Our starting design is a 92-residue minibinder that lays three helices against the eukaryotic small ribosomal subunit protein uS8A.

Here is the target: MTRSSVLADALNAINNAEKTGKRQVLIRPSSKVIIKFLQVMQKHGYIGEFEYIDDHRSGKIVVQLNGRLNKCGVISPRFNVKIGDIEKWTANLLPARQFGYVILTTSAGIMDHEEARRKHVSGKILGFVY

And here is the starting binder: GDDDDDSKARKAAYDFLIDLAEEIVARADEVEDANSLRNQAIAAFILAGAAIPKLIEKAREFIEEVEELENLEGIVAAIERFIEFLKEEQAQ

Folding the sequences together gives this model.
């Protein structure tokens, strides 16, 4: 399926912009999946603010870069993970000690592995950021 | 008791990580290119540090290693070494 390539292209553009020291990057087209992924990255400080621009087509997103992103990527093919029981074996994990995040697509939506753990949901690995 | 529950949780965490890494190796011929496999490996290494905090430094080492590898064979070998490391840690 070629639809996952839109997310991969967006994340590659972000990686390349960060690697070359740019302070922002334009993402086109936008999608709900891309926006959800960016929300996870922003939540954890890997990128700055981002803004959706309605161009009355597929949309665009301008992302502010802050130099804190090492890499983000898409997982293809996807793997099922039983994240729902992670709380039992990661309950004492402190956020300040967390190294990177895995983003999942679950029945409750797209979220990072910490949120999936708290909500006791499982799903497929969509991507990562570190 | 609580110690017994921690031991079961620890075993389950290692089992989960080993199963995931073994599945990635078993399906390595299904990936499009070395970058696809590298990304799968990185996800597994991130989850290792999340599941078992004492593994964070080792997981970072494996991430750095796969970022330098250019071909599927090398990345598979790195994942296989990670699996062996997990099995050794689990046995302790």
């Amino acid at each position: 399926m070629t639809r996952s390539s839109v997310l991969a292209d967006a994340l590659n553009a972000i990686n390349n912009a960060e690697k070359t020291g740019k302070r922002q990057v334009l993402i086109r087209p936008s999608s709900k999946v891309i926006i959800k992924f960016l929300q996870v990255m922003q939540k954890h400080g890997y990128i700055g603010e981002f803004e959706y621009i309605d161009d009355h087509r597929s949309g665009k997103i301008v992302v502010q870069l802050n130099g804190r992103l090492n890499k983000c990527g898409v997982i293809s093919p996807r793997f099922n993970v039983k994240i729902g029981d992670i709380e039992k074996w990661t309950a004492n994990l402190l956020p300040a000690r967390q190294f990177g995040y895995v983003i999942l697509t679950t029945s409750a939506g797209i979220m990072d592995h910490e949120e999936a753990r708290r909500k006791h949901v499982s799903g497929k690995i969509l991507g990562f950021v570190y | 008791g609580d110690d017994d529950d921690d031991s079961k949780a620890r075993k389950a965490a290692y089992d989960f990580l080993i199963d995931l890494a073994e599945e990635i190796v078993a399906r390595a011929d299904e990936v499009e290119d070395a970058n696809s496999l590298r990304n799968q490996a990185i996800a597994a290494f991130i989850l290792a540090g999340a599941a078992i905090p004492k593994l964070i430094e080792k997981a970072r080492e494996f991430i750095e290693e796969v970022e330098e590898l250019e071909n599927l064979e090398g990345i598979v070998a790195a994942i296989e070494r990670f699996i062996e490391f997990l099995k050794e840690e689990q046995a302790q």

The binder's first helix runs past target F79, V81 and W89. Its second lies across target strands, meeting V74, V102, F128 and Y130, and its third reaches target L93, F99 and K71. Every structure and outcome we discuss is computed, with nothing measured in a lab. In each round, a script makes replacements in the best design so far, which we call the baseline.

## Round 1

We begin with A13Y/E23Q/Q40N. In helix 1, A13 rests on target W89 and E23 on target F79. Q40, in helix 2, also touches F79 and hydrogen-bonds to the backbone of target P77.

With these replacements in place, the binder is predicted to outbind the starting design, and it becomes our baseline. Y13 spans target I86 and W89, Q23 stays on F79, and N40 bonds to the backbone of target S76 instead. The tyrosine may bury more hydrophobic surface, though the three replacements share the credit.

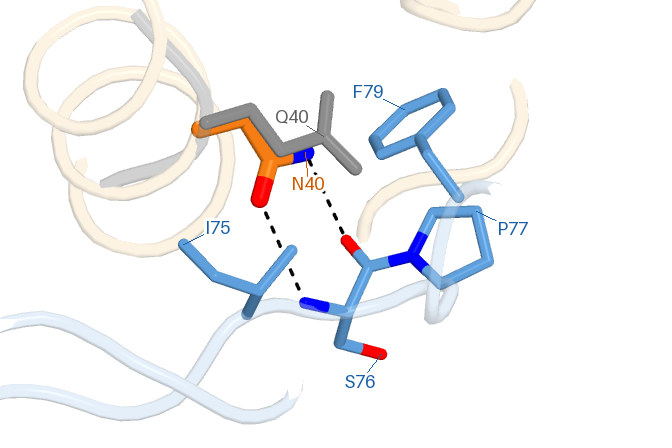
Q40N beside target S76, P77 and F79, with the old side chain gray, the new one orange and target residues blue. In every panel, a dashed line is a polar contact in that particular model; only those that persist from model to model count as bonds in the text.

## Round 2

Next comes A51Y/A59I. A51, in helix 2, grazes target W89, L93 and R117, while A59, in helix 3, sits on target F99.

Compared with the baseline, the pair is predicted to reduce affinity. Y51 reaches target P95 and R117, and I59 keeps F99, but helix 1 gives up contacts with target V81 and I83. Perhaps these particular shapes fit at their neighbors' expense.

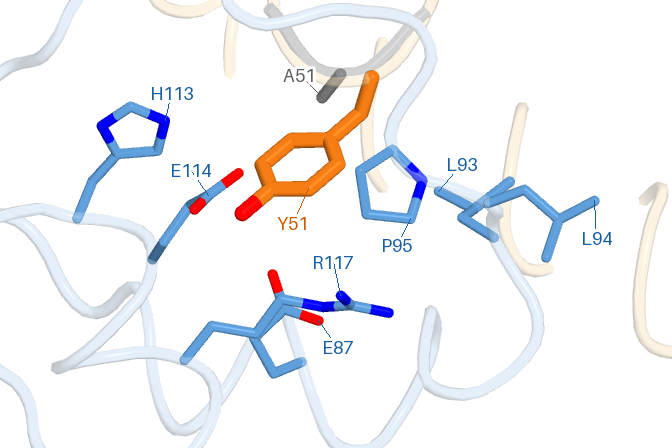
A51Y among target L93, P95 and R117.

## Round 3

Now consider Y13W/I42D/A43E. Y13 covers target I86 and W89. In helix 2, I42 lies against target F128 and Y130, and A43 against target I75.

The modelled interface is plausibly far less stable afterward. The binder cannot be placed reliably, so we have no new contacts to inspect. A likely cause is that two carboxylates would have to shed water against a largely hydrophobic surface.

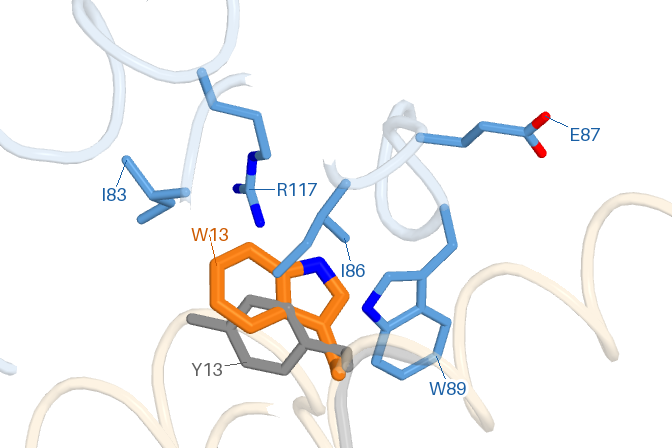
Y13W, laid onto the earlier design's pose, near target I86 and W89.

## Round 4

G49S/I56L alters two neighbors of target F99. G49, in helix 2, just brushes it, and I56, in helix 3, leans on it.

Relative to the baseline, this lowers predicted affinity. Both new residues meet F99 much as before, while Y13 loses target W89 and A43 loses target I75. The local contacts don't explain the result.

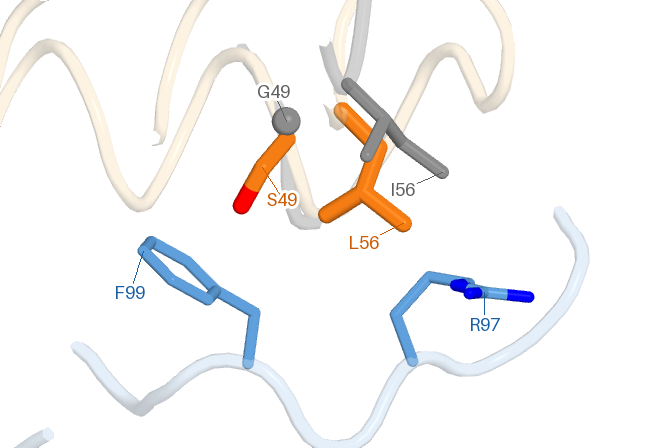
I56L and G49S beside target R97 and F99.

## Round 5

We turn to L20W/R27K/F45Y. In helix 1, L20 touches target F79, V81 and I125, and R27 touches target P77 and F79. F45, in helix 2, skims target F99.

Against the baseline, this is predicted to leave a much poorer binder. The pose moves, W20 loses F79, and K27 loses P77, while Y45 remains peripheral. Tryptophan may be too large for the space that leucine fills.

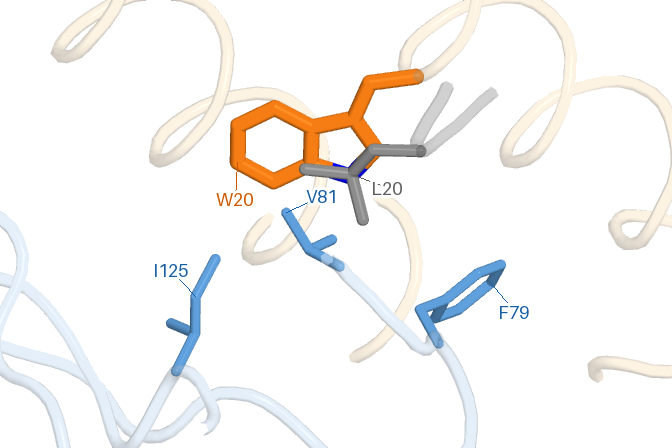
L20W with target F79, V81 and I125.

## Round 6

L47I/A50S lies within helix 2. L47 contacts target V102 and H113, and A50 sits at the fringe of target F99, G100 and H113.

When binding is computed, the variant binds far less strongly than the baseline. S50 gains a hydrogen bond to H113, but I47 loses its contact with that histidine. One polar bond may not repay the lost packing and the cost of burying a hydroxyl.

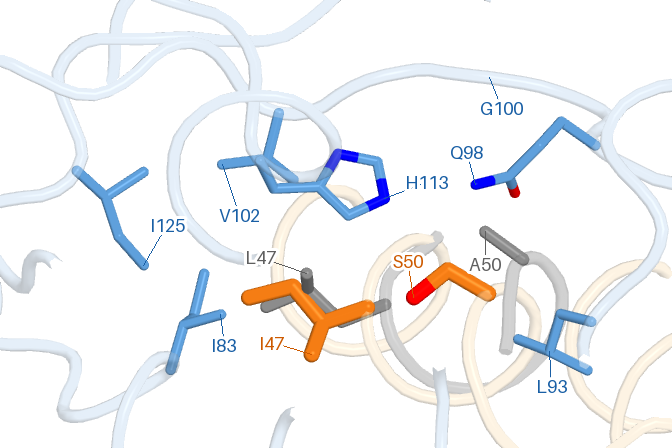
A50S and L47I near target G100, V102 and H113.

## Round 7

F16L/I56V trims two hydrophobic side chains. F16, in helix 1, lies on target V81, I83 and I86, and I56 on target F99.

With both in place, the modelled binder appears to outbind the baseline, so we carry them forward. L16 settles against target K82, I83 and I86, and V56 retains F99. Leucine may fit more comfortably than the rigid ring, but the contacts show no obvious gain.

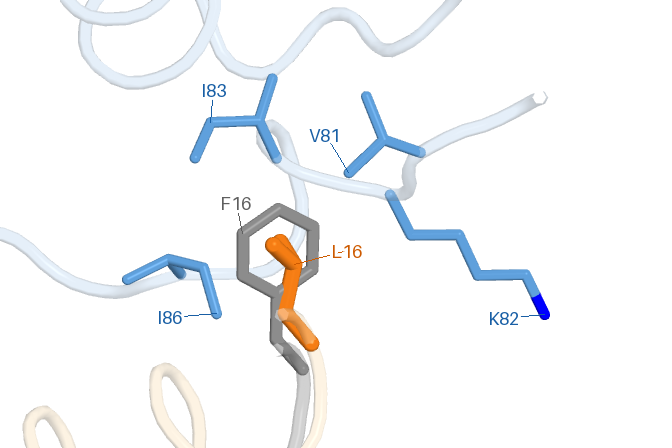
F16L against target V81, K82, I83 and I86.

## Round 8

Here we have D6S/L16E/G49A. D6, in helix 1, hydrogen-bonds to both the backbone and side chain of target T90. L16 touches target K82, I83 and I86, and G49 grazes target F99.

The combination lowers predicted affinity from the baseline. S6 drops the T90 bonds, and A49 stays marginal. E16 bonds to the backbone of K82 but leaves both isoleucines, plausibly a poor exchange for hydrophobic burial.

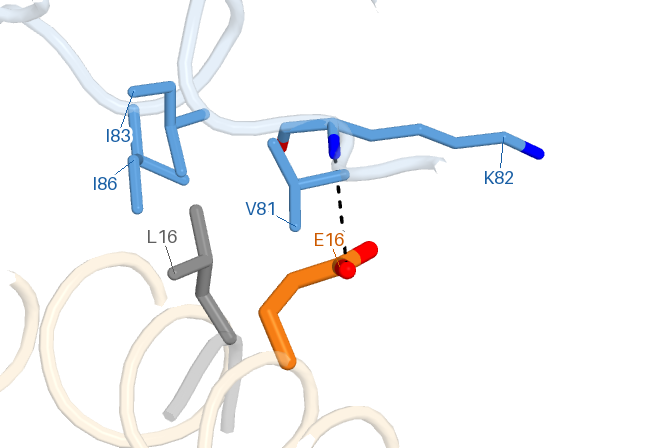
L16E near target K82, I83 and I86.

## Round 9

Now take Y13Q/I42V/A59P. Y13 currently covers target I83, I86 and W89, I42 meets target F128 and Y130, and A59 meets target F99.

The computed interface is plausibly less stable than the baseline's. V42 keeps both partners, but Q13 holds only I86, and P59 has no lasting target contact. Losing the aromatic ring could matter, as could putting proline into a helix.

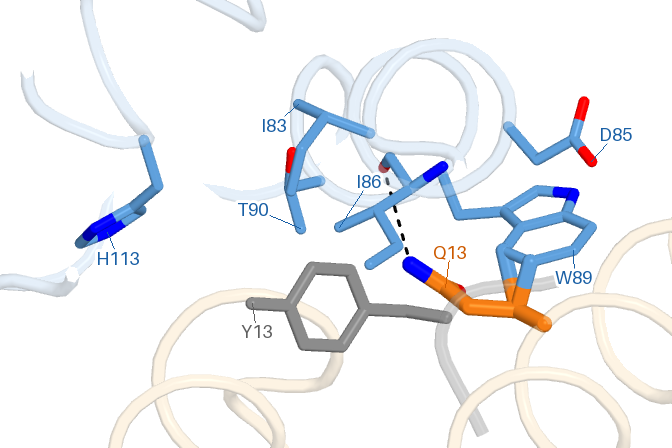
Y13Q with target I83, I86 and W89.

## Round 10

In V31H/A59L, the loop residue V31 starts out scarcely reaching target S76, while A59 rests on target F99.

Set against the baseline, the pair sharply lowers expected affinity. The binder shifts, H31 meets target P77, and L59 finds no steady partner. Three different replacements of A59 have now appeared in losing variants, which suggests that alanine suits this spot, although none was made alone.

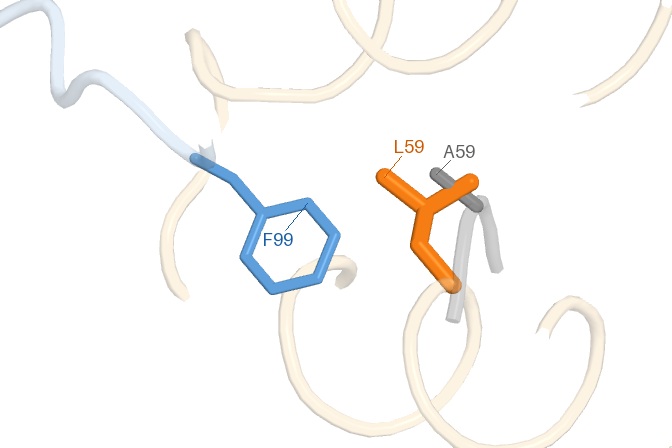
A59L beside target F99.

## Round 11

Q23F/N40F puts two aromatic rings near target F79. Both old residues touch it, and N40 also bonds to the backbone of target S76.

The prediction is a far poorer binder than the baseline. F23 hardly reaches F79. F40 contacts target I75 and F79, but its ring cannot supply the hydrogen bond. The target backbone here probably prefers a polar partner.

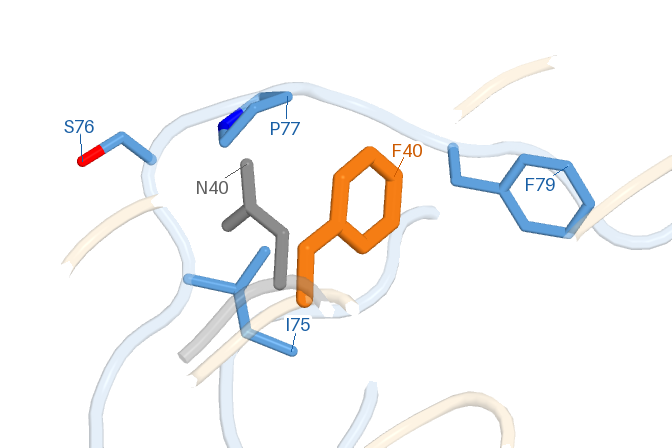
N40F among target I75, S76 and F79.

## Round 12

D6S/Q23E removes one negative charge from helix 1 and restores another. D6 bonds to target T90, and Q23 lies on target F79.

In the calculation, this variant binds about as strongly as the baseline, which we keep. S6 loses the hydrogen bonds, and E23 still touches F79. Unless the effects cancel, neither replacement matters much. That points toward A13Y or Q40N for the gain in round 1, and L16E or G49A for the loss in round 8.

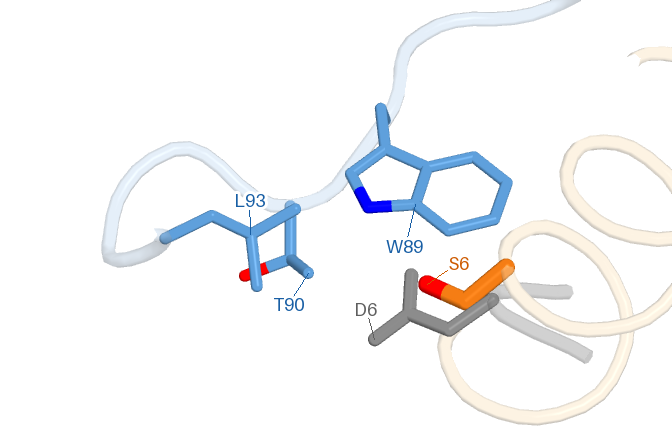
D6S near target W89 and T90.

## Round 13

Next is N39Y/I52L. N39, in helix 2, bonds to the backbone of target V74 and touches target F128. I52, in a loop, contacts target W89.

With these in place, the binder is expected to underperform the baseline. Y39 spreads over target K71, G73 and F128 without the hydrogen bond, and L52 leaves W89. Touching more residues apparently fails to make up for those losses.

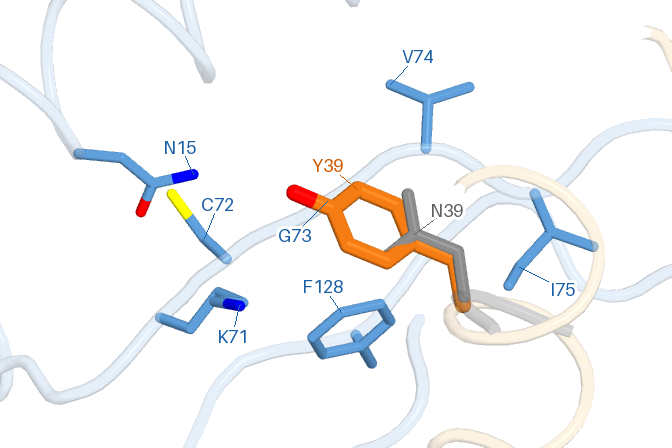
N39Y beside target K71, G73, V74 and F128.

## Round 14

Q23L/R27F makes helix 1 more hydrophobic. Both old residues contact target F79, and R27 also contacts target P77.

Compared with the baseline, this is predicted to reduce affinity. The new side chains keep the same partners, so local contacts offer little explanation. Farther away, contacts with target I83, W89 and F99 drop out, perhaps reflecting a subtle change in seating.

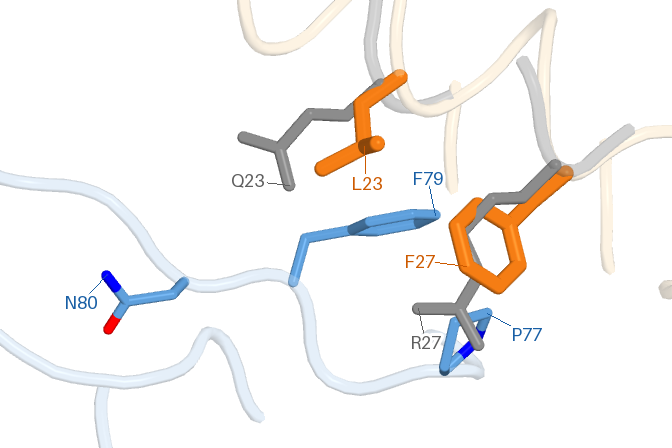
R27F and Q23L with target P77, F79 and N80.

## Round 15

Consider I24L/G49V. I24, in helix 1, sits against target F79, and G49 lightly touches target F99.

The predicted interface is plausibly much less stable than before. L24 keeps F79, and V49 now presses on F99, but A59 loses its hold on that ring. Serine, alanine and valine at position 49 have all accompanied losses, so glycine may be leaving room that F99 needs.

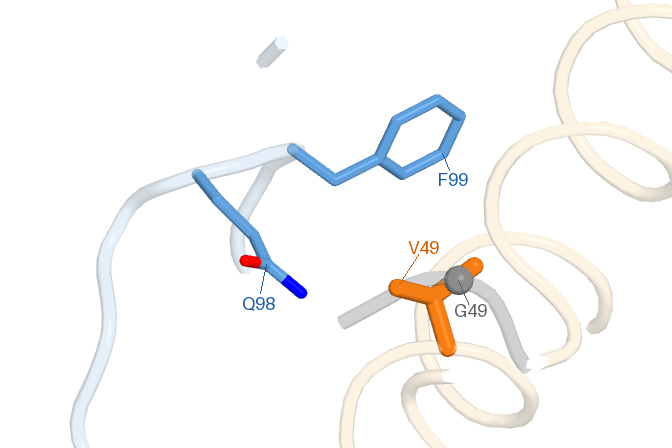
G49V next to target Q98 and F99.

## Round 16

Y13R/I24F/N39K visits three patches. Y13 covers target I83, I86 and W89, and I24 touches target F79. N39 meets target F128 and bonds to the backbone of target V74.

Together they take computed affinity far below the baseline. R13 retains only W89, F24 stays on F79, and K39 keeps F128 but loses the bond. As in rounds 9 and 13, the tyrosine's coverage and the asparagine's bond look hard to replace.

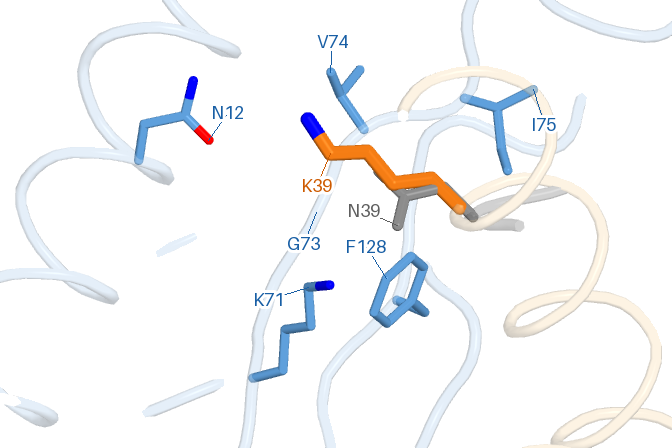
N39K near target K71, V74 and F128.

## Round 17

We move to A51K/P53N. A51 brushes target W89, and P53, at the start of helix 3, brushes target P95.

Against the baseline, the pair is predicted to leave a much poorer binder. N53 touches target A96, while K51 brings its positive charge close to target R117. Repulsion is a reasonable suspect, though losing proline's rigidity may contribute.

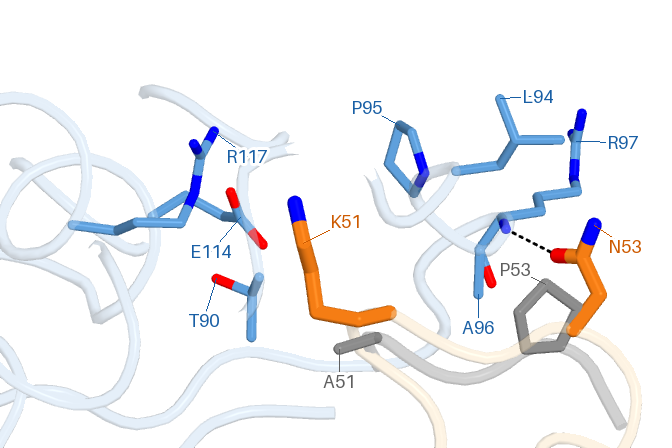
A51K and P53N among target P95, A96 and R117.

## Round 18

Now for R38K/A50V/E67K. R38, in helix 2, grazes target K71, and A50 borders target F99, G100, H113 and E114. E67, in helix 3, forms a salt bridge with K71 and a hydrogen bond with target Y130.

As modelled, this variant binds far less strongly than the baseline, and no dependable pose emerges. We can only infer that the charge reversal repels K71, or that valine crowds a space suited to alanine.

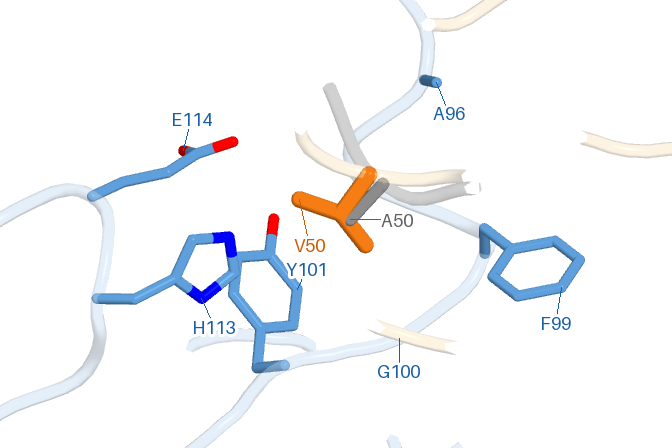
A50V, laid onto the earlier design's pose, near target F99, G100, H113 and E114.

## Round 19

In A51L/V56R, A51 begins in faint contact with target W89, and V56 rests on target F99.

With both in place, the binder is predicted to outbind the baseline, and we keep them. L51 reaches target I83, and its backbone hydrogen-bonds to target N92. R56 lies along target P95 and F99 and bonds to the backbone of target R97. These gains seem to outweigh I46 losing target V102 and F128. Leucine may succeed at position 51 by adding hydrophobic surface without tyrosine's bulk or lysine's charge, though neither replacement is tested alone.

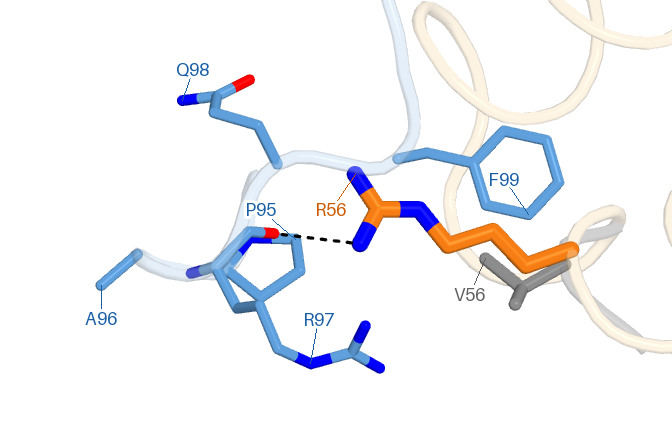
V56R alongside target P95, R97 and F99.

## What the target wants

That variant is our best overall, predicted to bind far better than the start. It carries A13Y/F16L/E23Q/Q40N/A51L/I56R.

Here is its sequence: GDDDDDSKARKAYYDLLIDLAEQIVARADEVEDANSLRNNAIAAFILAGALIPKLREKAREFIEEVEELENLEGIVAAIERFIEFLKEEQAQ

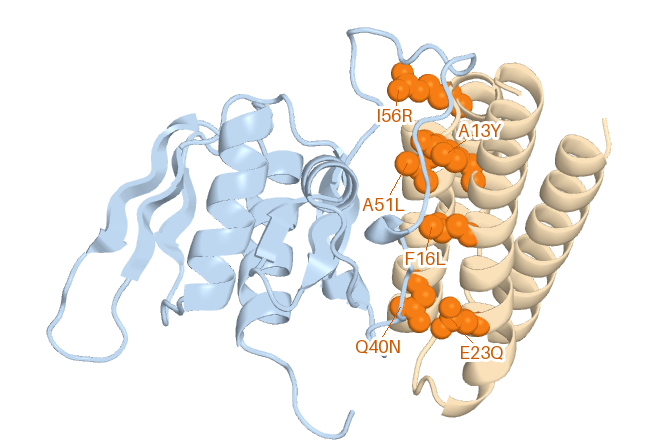
The whole final complex, with the target pale blue, the binder pale orange and side chains that differ from the start as orange spheres.

Because replacements always come in groups, the preferences of single positions remain inferences. Along helix 1, the predictions favor tyrosine at 13 over target I86 and W89, and leucine at 16 against target I83 and I86. Binder L20, I24 and R27 gather around target F79. In helix 2, hydrophobic I42, I46 and L47 cover the target strands that carry Y101, V102, F128 and Y130. Leucine at 51 and arginine at 56 are favored as a pair, extending the interface along the target loop from N92 to F99.

The predictions also favor polar groups with definite partners: asparagines at 39 and 40 for the target backbone at V74 and S76, and glutamate at 67 for target K71. Binder positions 6 and 23 seem to tolerate modest polar swaps.

Finally, the predictions favor staying small at binder G49, A50 and A59. They argue against acids facing the hydrophobic patches, positive charges beside target K71 or R117, and large rings in place of binder L20 or the two asparagines that hold the target's backbone.